The starting design was a nanobody directed at an HPt domain-containing protein from Leucothrix. It sat against a largely helical face of the target, touching it with all three CDRs.

Target sequence: MDDLLDTATFDGMKELLEDEFPSFLEMFFSENQDALDRIKTGLSDSNADEIRAAAHNLKSSTGYLGAMKLSELAKHMEEKAAAGDISGLDSVYTQAQTMLDTIKTQVS

Starting nanobody: DVQLQESGGGLVQAGGSLRLSCAASGSIDDLFLLGWWRQAPGKEREFVARIVSSGFIRLADSVKGRFTISIDSAENTLALQMNRLKPEDTAVYYCFAYKGTEYWGQGTQVTVSS

The two are predicted to dock like this:
């Protein structure tokens, strides 16, 4: 968990959200998976603006649980896509998907 | 670090309304969870309301239906709309934010007279 999640941030949100934390966690993974799916579609369609928008959402939502490495990948994809450059983003997308899957396994 | 400053407190008669605001020194949209706690004289600080930008809002049972919590991104403020105020609502109201660390404002006094 330390590698992909800041434990202090995760535990703090868990304490503050109390009995709503399971629902928040479910929404967290759903929203981040939706963002990754949009990035994948954007890569397939060569749609840099869609990749930029989806990466922006991924960057924002991953901070809530302290998933800072994943947030940095999202920031990288957002910045490249904003410049109209989607080269190499297939591999960055794959890394991001793997990180999200790993986080989901570790907290489920 | 985040600095929080409350405003909008004051004296109001029972049944009246007040709107509290909390200004943040950085972008309020970067904070993970925001809320309001209050402390009446001689009591422990107690939860009033919290909001996460993803739509998770909770209010204490004692204020449900009377208070509304919201974020104004354009003004960079957290708000607490307090309607149908009761003398039991008299307290110092504190703005709270969480971003891996807890941040508290200095508090604003709300006094509800009968």
């Amino acid at each position: 968990m330390d590698d992909l999640l800041d434990t202090a941030t995760f535990d703090g949100m868990k304490e503050l959200l109390e009995d709503e934390f399971p629902s928040f966690l479910e929404m967290f993974f759903s929203e981040n998976q939706d963002a990754l799916d949009r990035i994948k579609t954007g890569l397939s369609d060569s749609n840099a603006d869609e990749i930029r928008a989806a990466a922006h959402n991924l960057k924002s939502s991953t901070g809530y649980l302290g998933a800072m490495k994943l947030s940095e990948l999202a920031k990288h994809m957002e910045e490249k896509a904003a410049a109209g450059d989607i080269s190499g983003l297939d591999s960055v997308y794959t890394q991001a998907q793997t990180m999200l899957d790993t986080i989901k396994t570790q907290v489920s | 670090d985040v600095q929080l400053q409350e405003s909008g407190g004051g004296l109001v008669q029972a049944g009246g309304s007040l709107r509290l605001s909390c200004a943040a020194s950085g972008s309020i949209d970067d904070l993970f969870l925001l809320g309001w706690w209050r402390q009446a004289p001689g009591k422990e600080r107690e939860f009033v309301a919290r909001i996460v930008s993803s739509g998770f809002i909770r209010l204490a049972d004692s204020v449900k239906g009377r208070f509304t919590i919201s974020i104004d991104s354009a003004e960079n403020t957290l708000a607490l709309q307090m309607n149908r105020l009761k003398p039991e609502d008299t307290a110092v109201y504190y703005c709270f934010a969480y971003k891996g660390t807890e941040y508290w404002g200095q508090g604003t006094q709300v006094t509800v007279s009968s």

All structures and binding effects described here were computed, and none was measured. Residues are numbered sequentially along each chain, without an antibody numbering scheme.

In CDR1, F32 lay against the target's T9, M13, G63 and Y64, and L33 against its L16 and L17. In CDR2, R50 and R58 formed salt bridges to the target's D19/E20 patch, S53 hydrogen-bonded to its Y64, and F56 covered its E20, S23, F24 and M27. In CDR3, F96 and Y98 met the target's L16. This design served as the current lead when editing began.

Round 1 tried G100->L, which was predicted to weaken binding greatly. The CDR3 glycine had only grazed the target's T9, and the variant could not be placed reliably. There may be no room for leucine, or the loop may need a backbone shape that glycine permits.

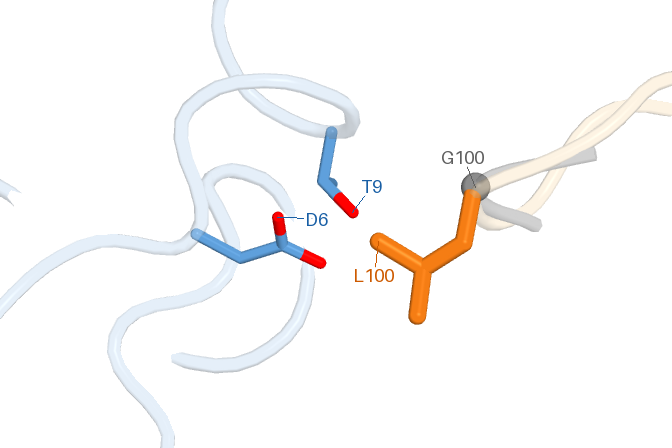
G100->L laid onto the earlier pose near target D6 and T9, with the old side chain gray, the new one orange and target residues blue. Only one of the repeated predictions is pictured each time, with dashes for its possible hydrogen bonds; the text goes by what most predictions agree on, which may be fewer bonds.

In round 2, Y98->F ranked higher and became the current lead. The tyrosine had hydrogen-bonded to the backbone of the target's A8 while resting on G12, M13 and L16. Phenylalanine gave up that bond, kept the other contacts and added T9. Elsewhere, the binder's L33 reached target M13 and its V52 reached target Y64. Removing the hydroxyl perhaps let the ring settle better on this mostly nonpolar surface.

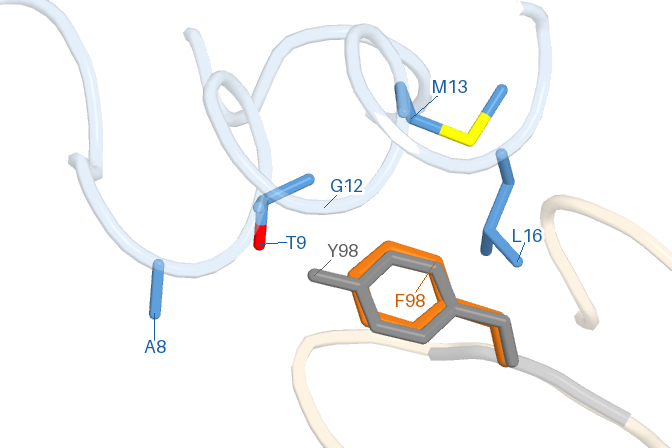
Y98->F beside target A8, T9, G12, M13 and L16.

Round 3 paired L33->M + F96->M and ranked far lower. Both original side chains had touched the target's L16, with L33 also meeting M13 and L17. The variant had no dependable pose. Flexible methionines may define this surface less well, though the effects of the two edits could not be separated.

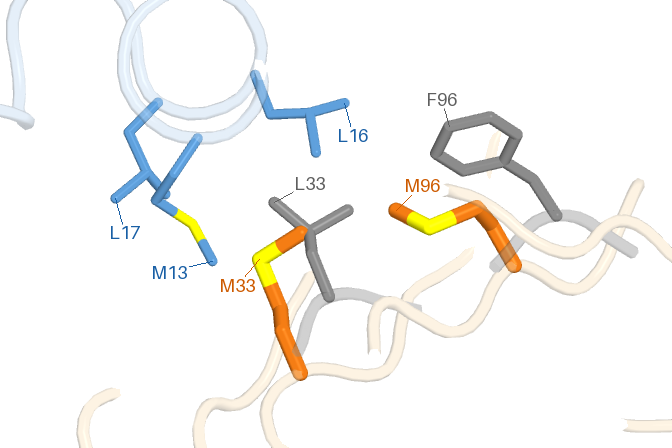
L33->M + F96->M with target M13, L16 and L17.

V52->F + F98->Y, in round 4, was predicted to be very harmful. V52 had sat against the target's M13 and Y64, and F98 along the helix from T9 to L16, but the variant's placement was uncertain. Tyrosine at 98 had already ranked below phenylalanine, and a bulky ring at 52 may have added crowding.

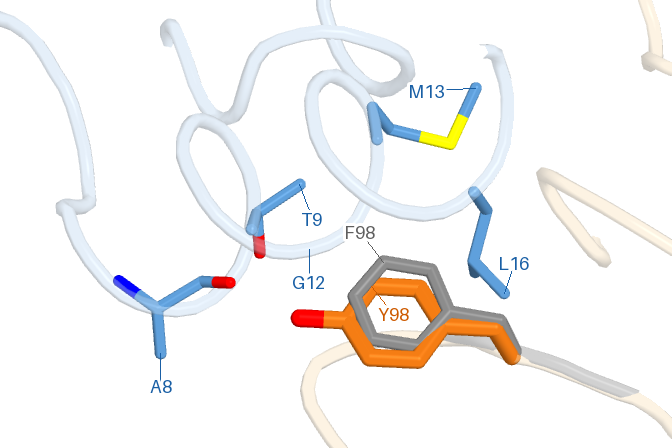
F98->Y laid onto the earlier pose beside target A8, T9, G12, M13 and L16.

Round 5 brought V52->A + S54->L, which was predicted to bind better and took over as the current lead. Alanine gave up valine's contacts with target M13 and Y64 and only brushed L17. S54 had made no lasting contact, whereas leucine reached the target's F24, M27, F28, E31 and Y64. The binder's S53 also settled against Y64 and its R58 against E20, while L33 lost M13. Covering a largely hydrophobic patch with leucine is a plausible source of the gain, but neither edit was tried alone.

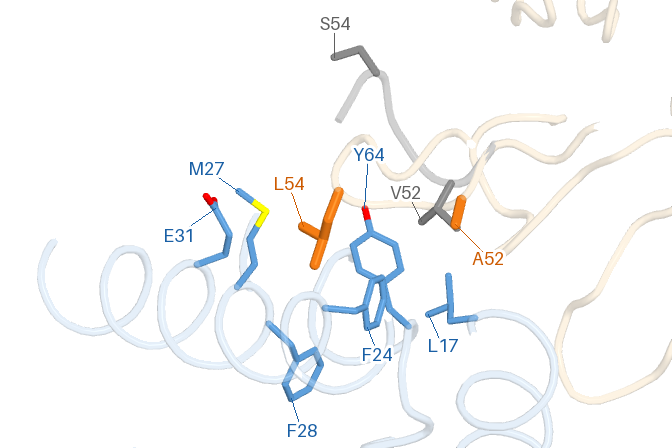
V52->A + S54->L near target L17, F24, M27, F28, E31 and Y64, with the old binder laid onto the new pose.

In round 6, S53->V was predicted to strengthen binding and was carried forward into the current lead. Serine had rested against the target's Y64, and valine kept that contact while adding F24. A small nonpolar branch probably suited the space by these aromatic rings better than a hydroxyl did.

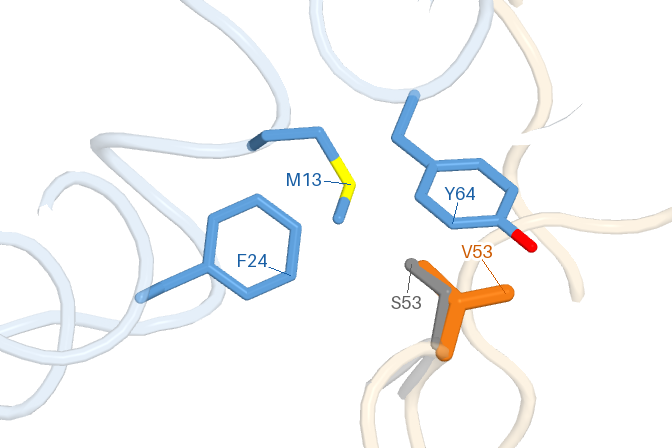
S53->V with target M13, F24 and Y64.

With L54->P, round 7 ranked much lower. Leucine had spanned the target's F24, M27, F28, E31 and Y64, and proline made no persistent contact at all. Its ring is probably too short to reach the patch, and it may also have distorted CDR2.

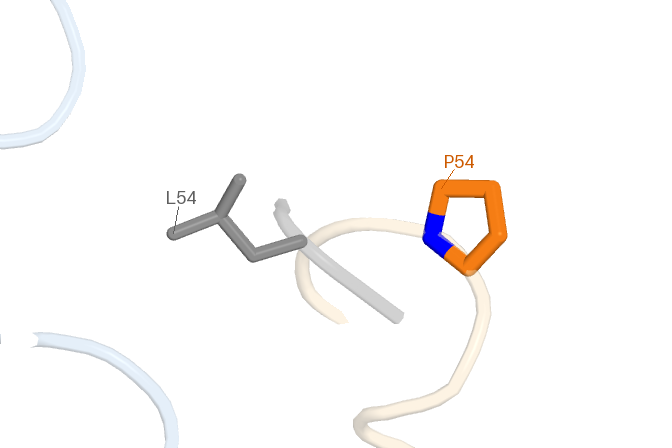
L54->P with the old binder laid onto the new pose and no target residue close enough to be drawn.

Round 8 tested L33->I, which was predicted to be harmless but no improvement, so leucine stayed. Isoleucine kept the contacts with target L16 and L17 and added M13, while the binder's L54 lost target E31. Either branched shape seemed to fit this greasy surface.

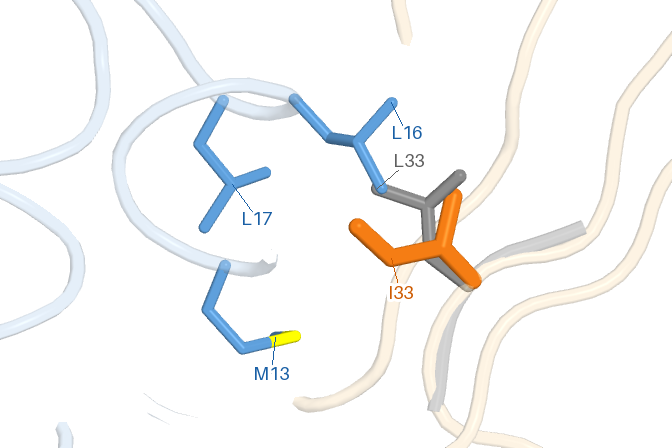
L33->I against target M13, L16 and L17.

The round 9 variant, F32->T + F98->M, was predicted to bind far worse. Threonine held on to the target's M13 and Y64 but lost T9 and G63. Methionine retained the target's G12 and L16 but lost T9 and M13. Glycines leave shallow surfaces that flat rings cover well, so removing both rings probably left gaps, although each edit's share is unknown.

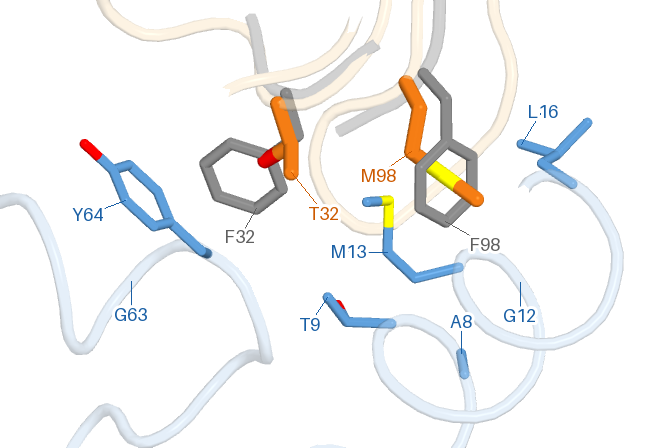
F32->T + F98->M with target A8, T9, G12, M13, L16, G63 and Y64.

I57->R left the ranking essentially unchanged in round 10 and was not kept. Both side chains made only glancing contact with the target's E20. The binder's R50 gained a salt bridge to target E18, with no evident benefit. Position 57 appeared to lie outside the working interface.

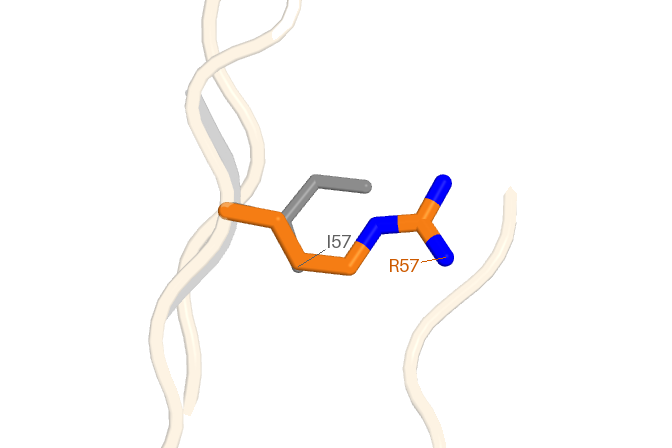
I57->R, with no target residue close enough to be drawn.

Round 11 combined L33->V + F56->R and was predicted to weaken binding. Valine touched the target's M13 and L16 but no longer L17. Arginine hydrogen-bonded to the side chain and backbone of target S23 and stayed against F24, but lost the ring's contacts with E20 and M27. The binder's R50 also lost its hydrogen bond to the L17 backbone, and L54 slipped off target F28 and E31. The new polar bonds apparently did not repay these losses, which could have come from either edit.

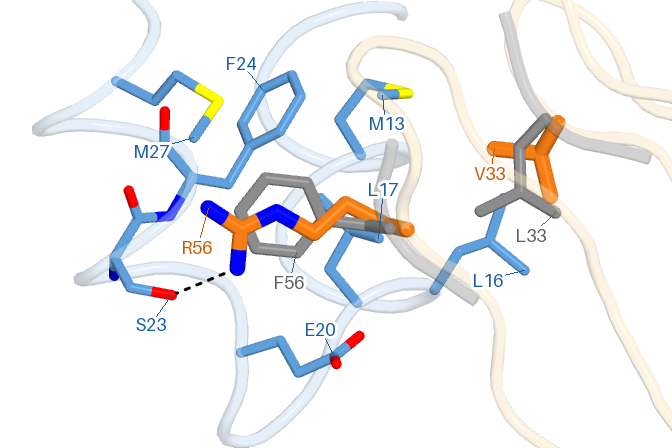
L33->V + F56->R with target M13, L16, L17, E20, S23, F24 and M27.

In round 12, F96->Y ranked about level with the current lead, which was retained. Either ring leaned on the target's L16, and the added hydroxyl found no partner. The binder's L33 lost target L17 at little apparent cost.

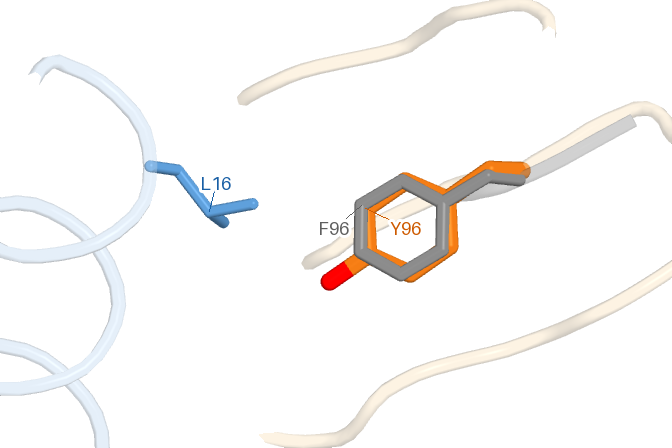
F96->Y next to target L16.

Round 13's edit, V53->Y, was predicted to be strongly harmful. Tyrosine kept valine's contacts with the target's F24 and Y64 and added S61, and the backbone of binder D29 gained a hydrogen bond to Y64. However, the neighbouring L54 lost target F28 and Y64. The large ring probably displaced that leucine, costing more than it contributed.

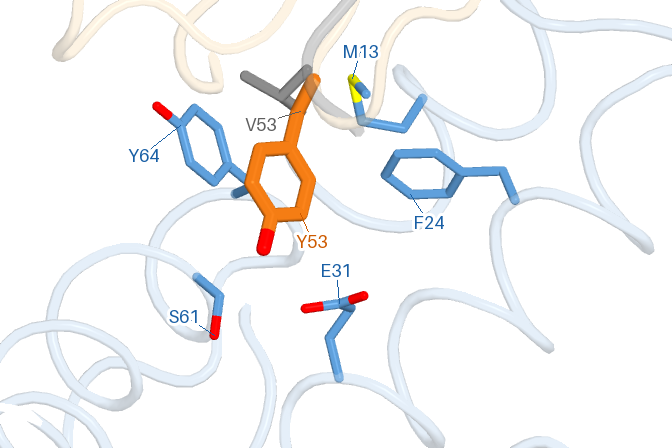
V53->Y among target M13, F24, E31, S61 and Y64.

F32->Y + F56->W ranked far lower in round 14. Both larger rings kept their predecessors' contacts, and Y32 added a hydrogen bond to the backbone of target G63. Yet the binder's L54 came away from the target's F24, F28 and E31. Extra bulk at one or both positions may have lifted CDR2 off that patch.

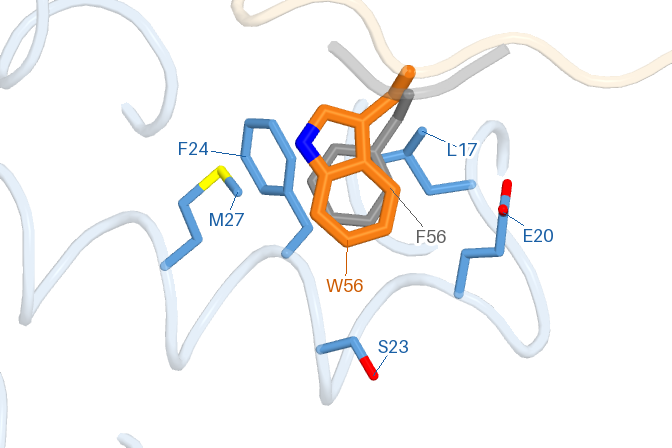
F56->W with target L17, E20, S23, F24 and M27.

Round 15 tried F98->L, and the variant was predicted to bind much worse. Leucine still touched the target's G12, M13 and L16, losing only T9. That small difference does not fully explain so large a drop, but a flat ring probably covers the helix at G12 more closely than a branched chain can.

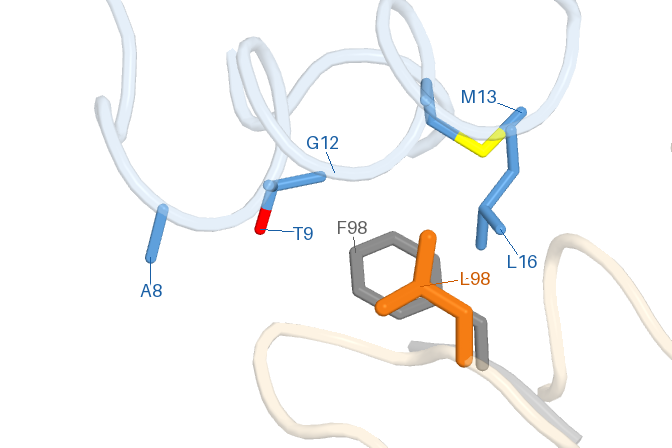
F98->L beside target A8, T9, G12, M13 and L16.

In round 16, R50->K + L54->V was predicted to weaken binding sharply. Arginine had formed a salt bridge with the target's E20 and both rested on L17 and hydrogen-bonded to its backbone. Lysine made only a hydrogen bond to the backbone of target L16. Valine barely reached the target's M27 and lost the rest of leucine's patch. Both replacements are shorter, and either loss of reach could have mattered.

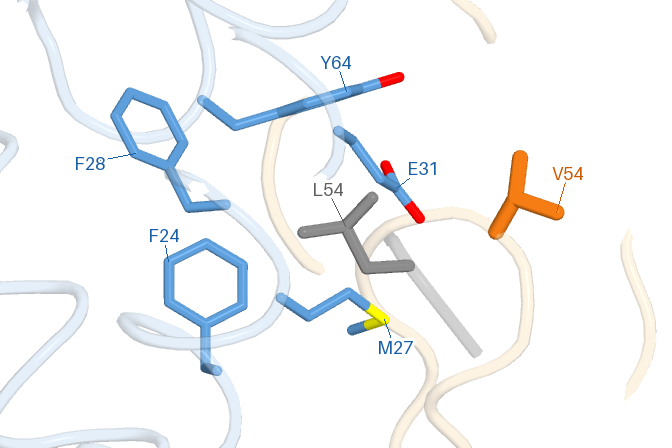
L54->V near target F24, M27, F28, E31 and Y64.

The best design overall was the one from round 6, carrying V52->A + S53->V + S54->L + Y98->F. It ranked far higher than the starting design, and its interface was predicted with confidence.

Final nanobody: DVQLQESGGGLVQAGGSLRLSCAASGSIDDLFLLGWWRQAPGKEREFVARIAVLGFIRLADSVKGRFTISIDSAENTLALQMNRLKPEDTAVYYCFAFKGTEYWGQGTQVTVSS

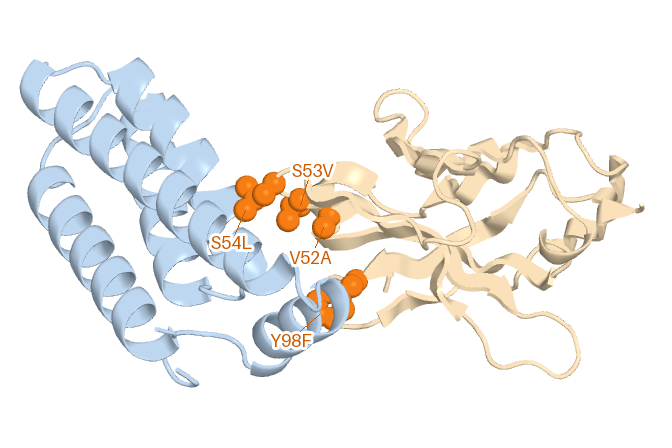
The whole final complex, with the target pale blue, the binder pale orange and the side chains that differ from the start shown as orange spheres.

For this target, the predictions favored closely fitted hydrophobic side chains with a charged edge. The binder's position 98 did best with phenylalanine over the target's T9, G12, M13 and L16, ahead of both tyrosine and leucine. In CDR2, the preferred arrangement was leucine at 54 reaching the target's F24, M27, F28 and Y64, a compact valine at 53, and alanine at 52. F32 and F56 supplied broad aromatic contacts and R50 and R58 met the acidic D19/E20 patch, although F32, F56 and R50 were changed only in pairs and R58 was never varied. There was latitude for isoleucine at 33, arginine at 57 and tyrosine at 96.

The predictions argued against replacing G100 with leucine, shortening the side chain at 54, or adding nearby bulk that pulled L54 off its patch. New hydrogen bonds did not rescue variants that gave up this nonpolar fit.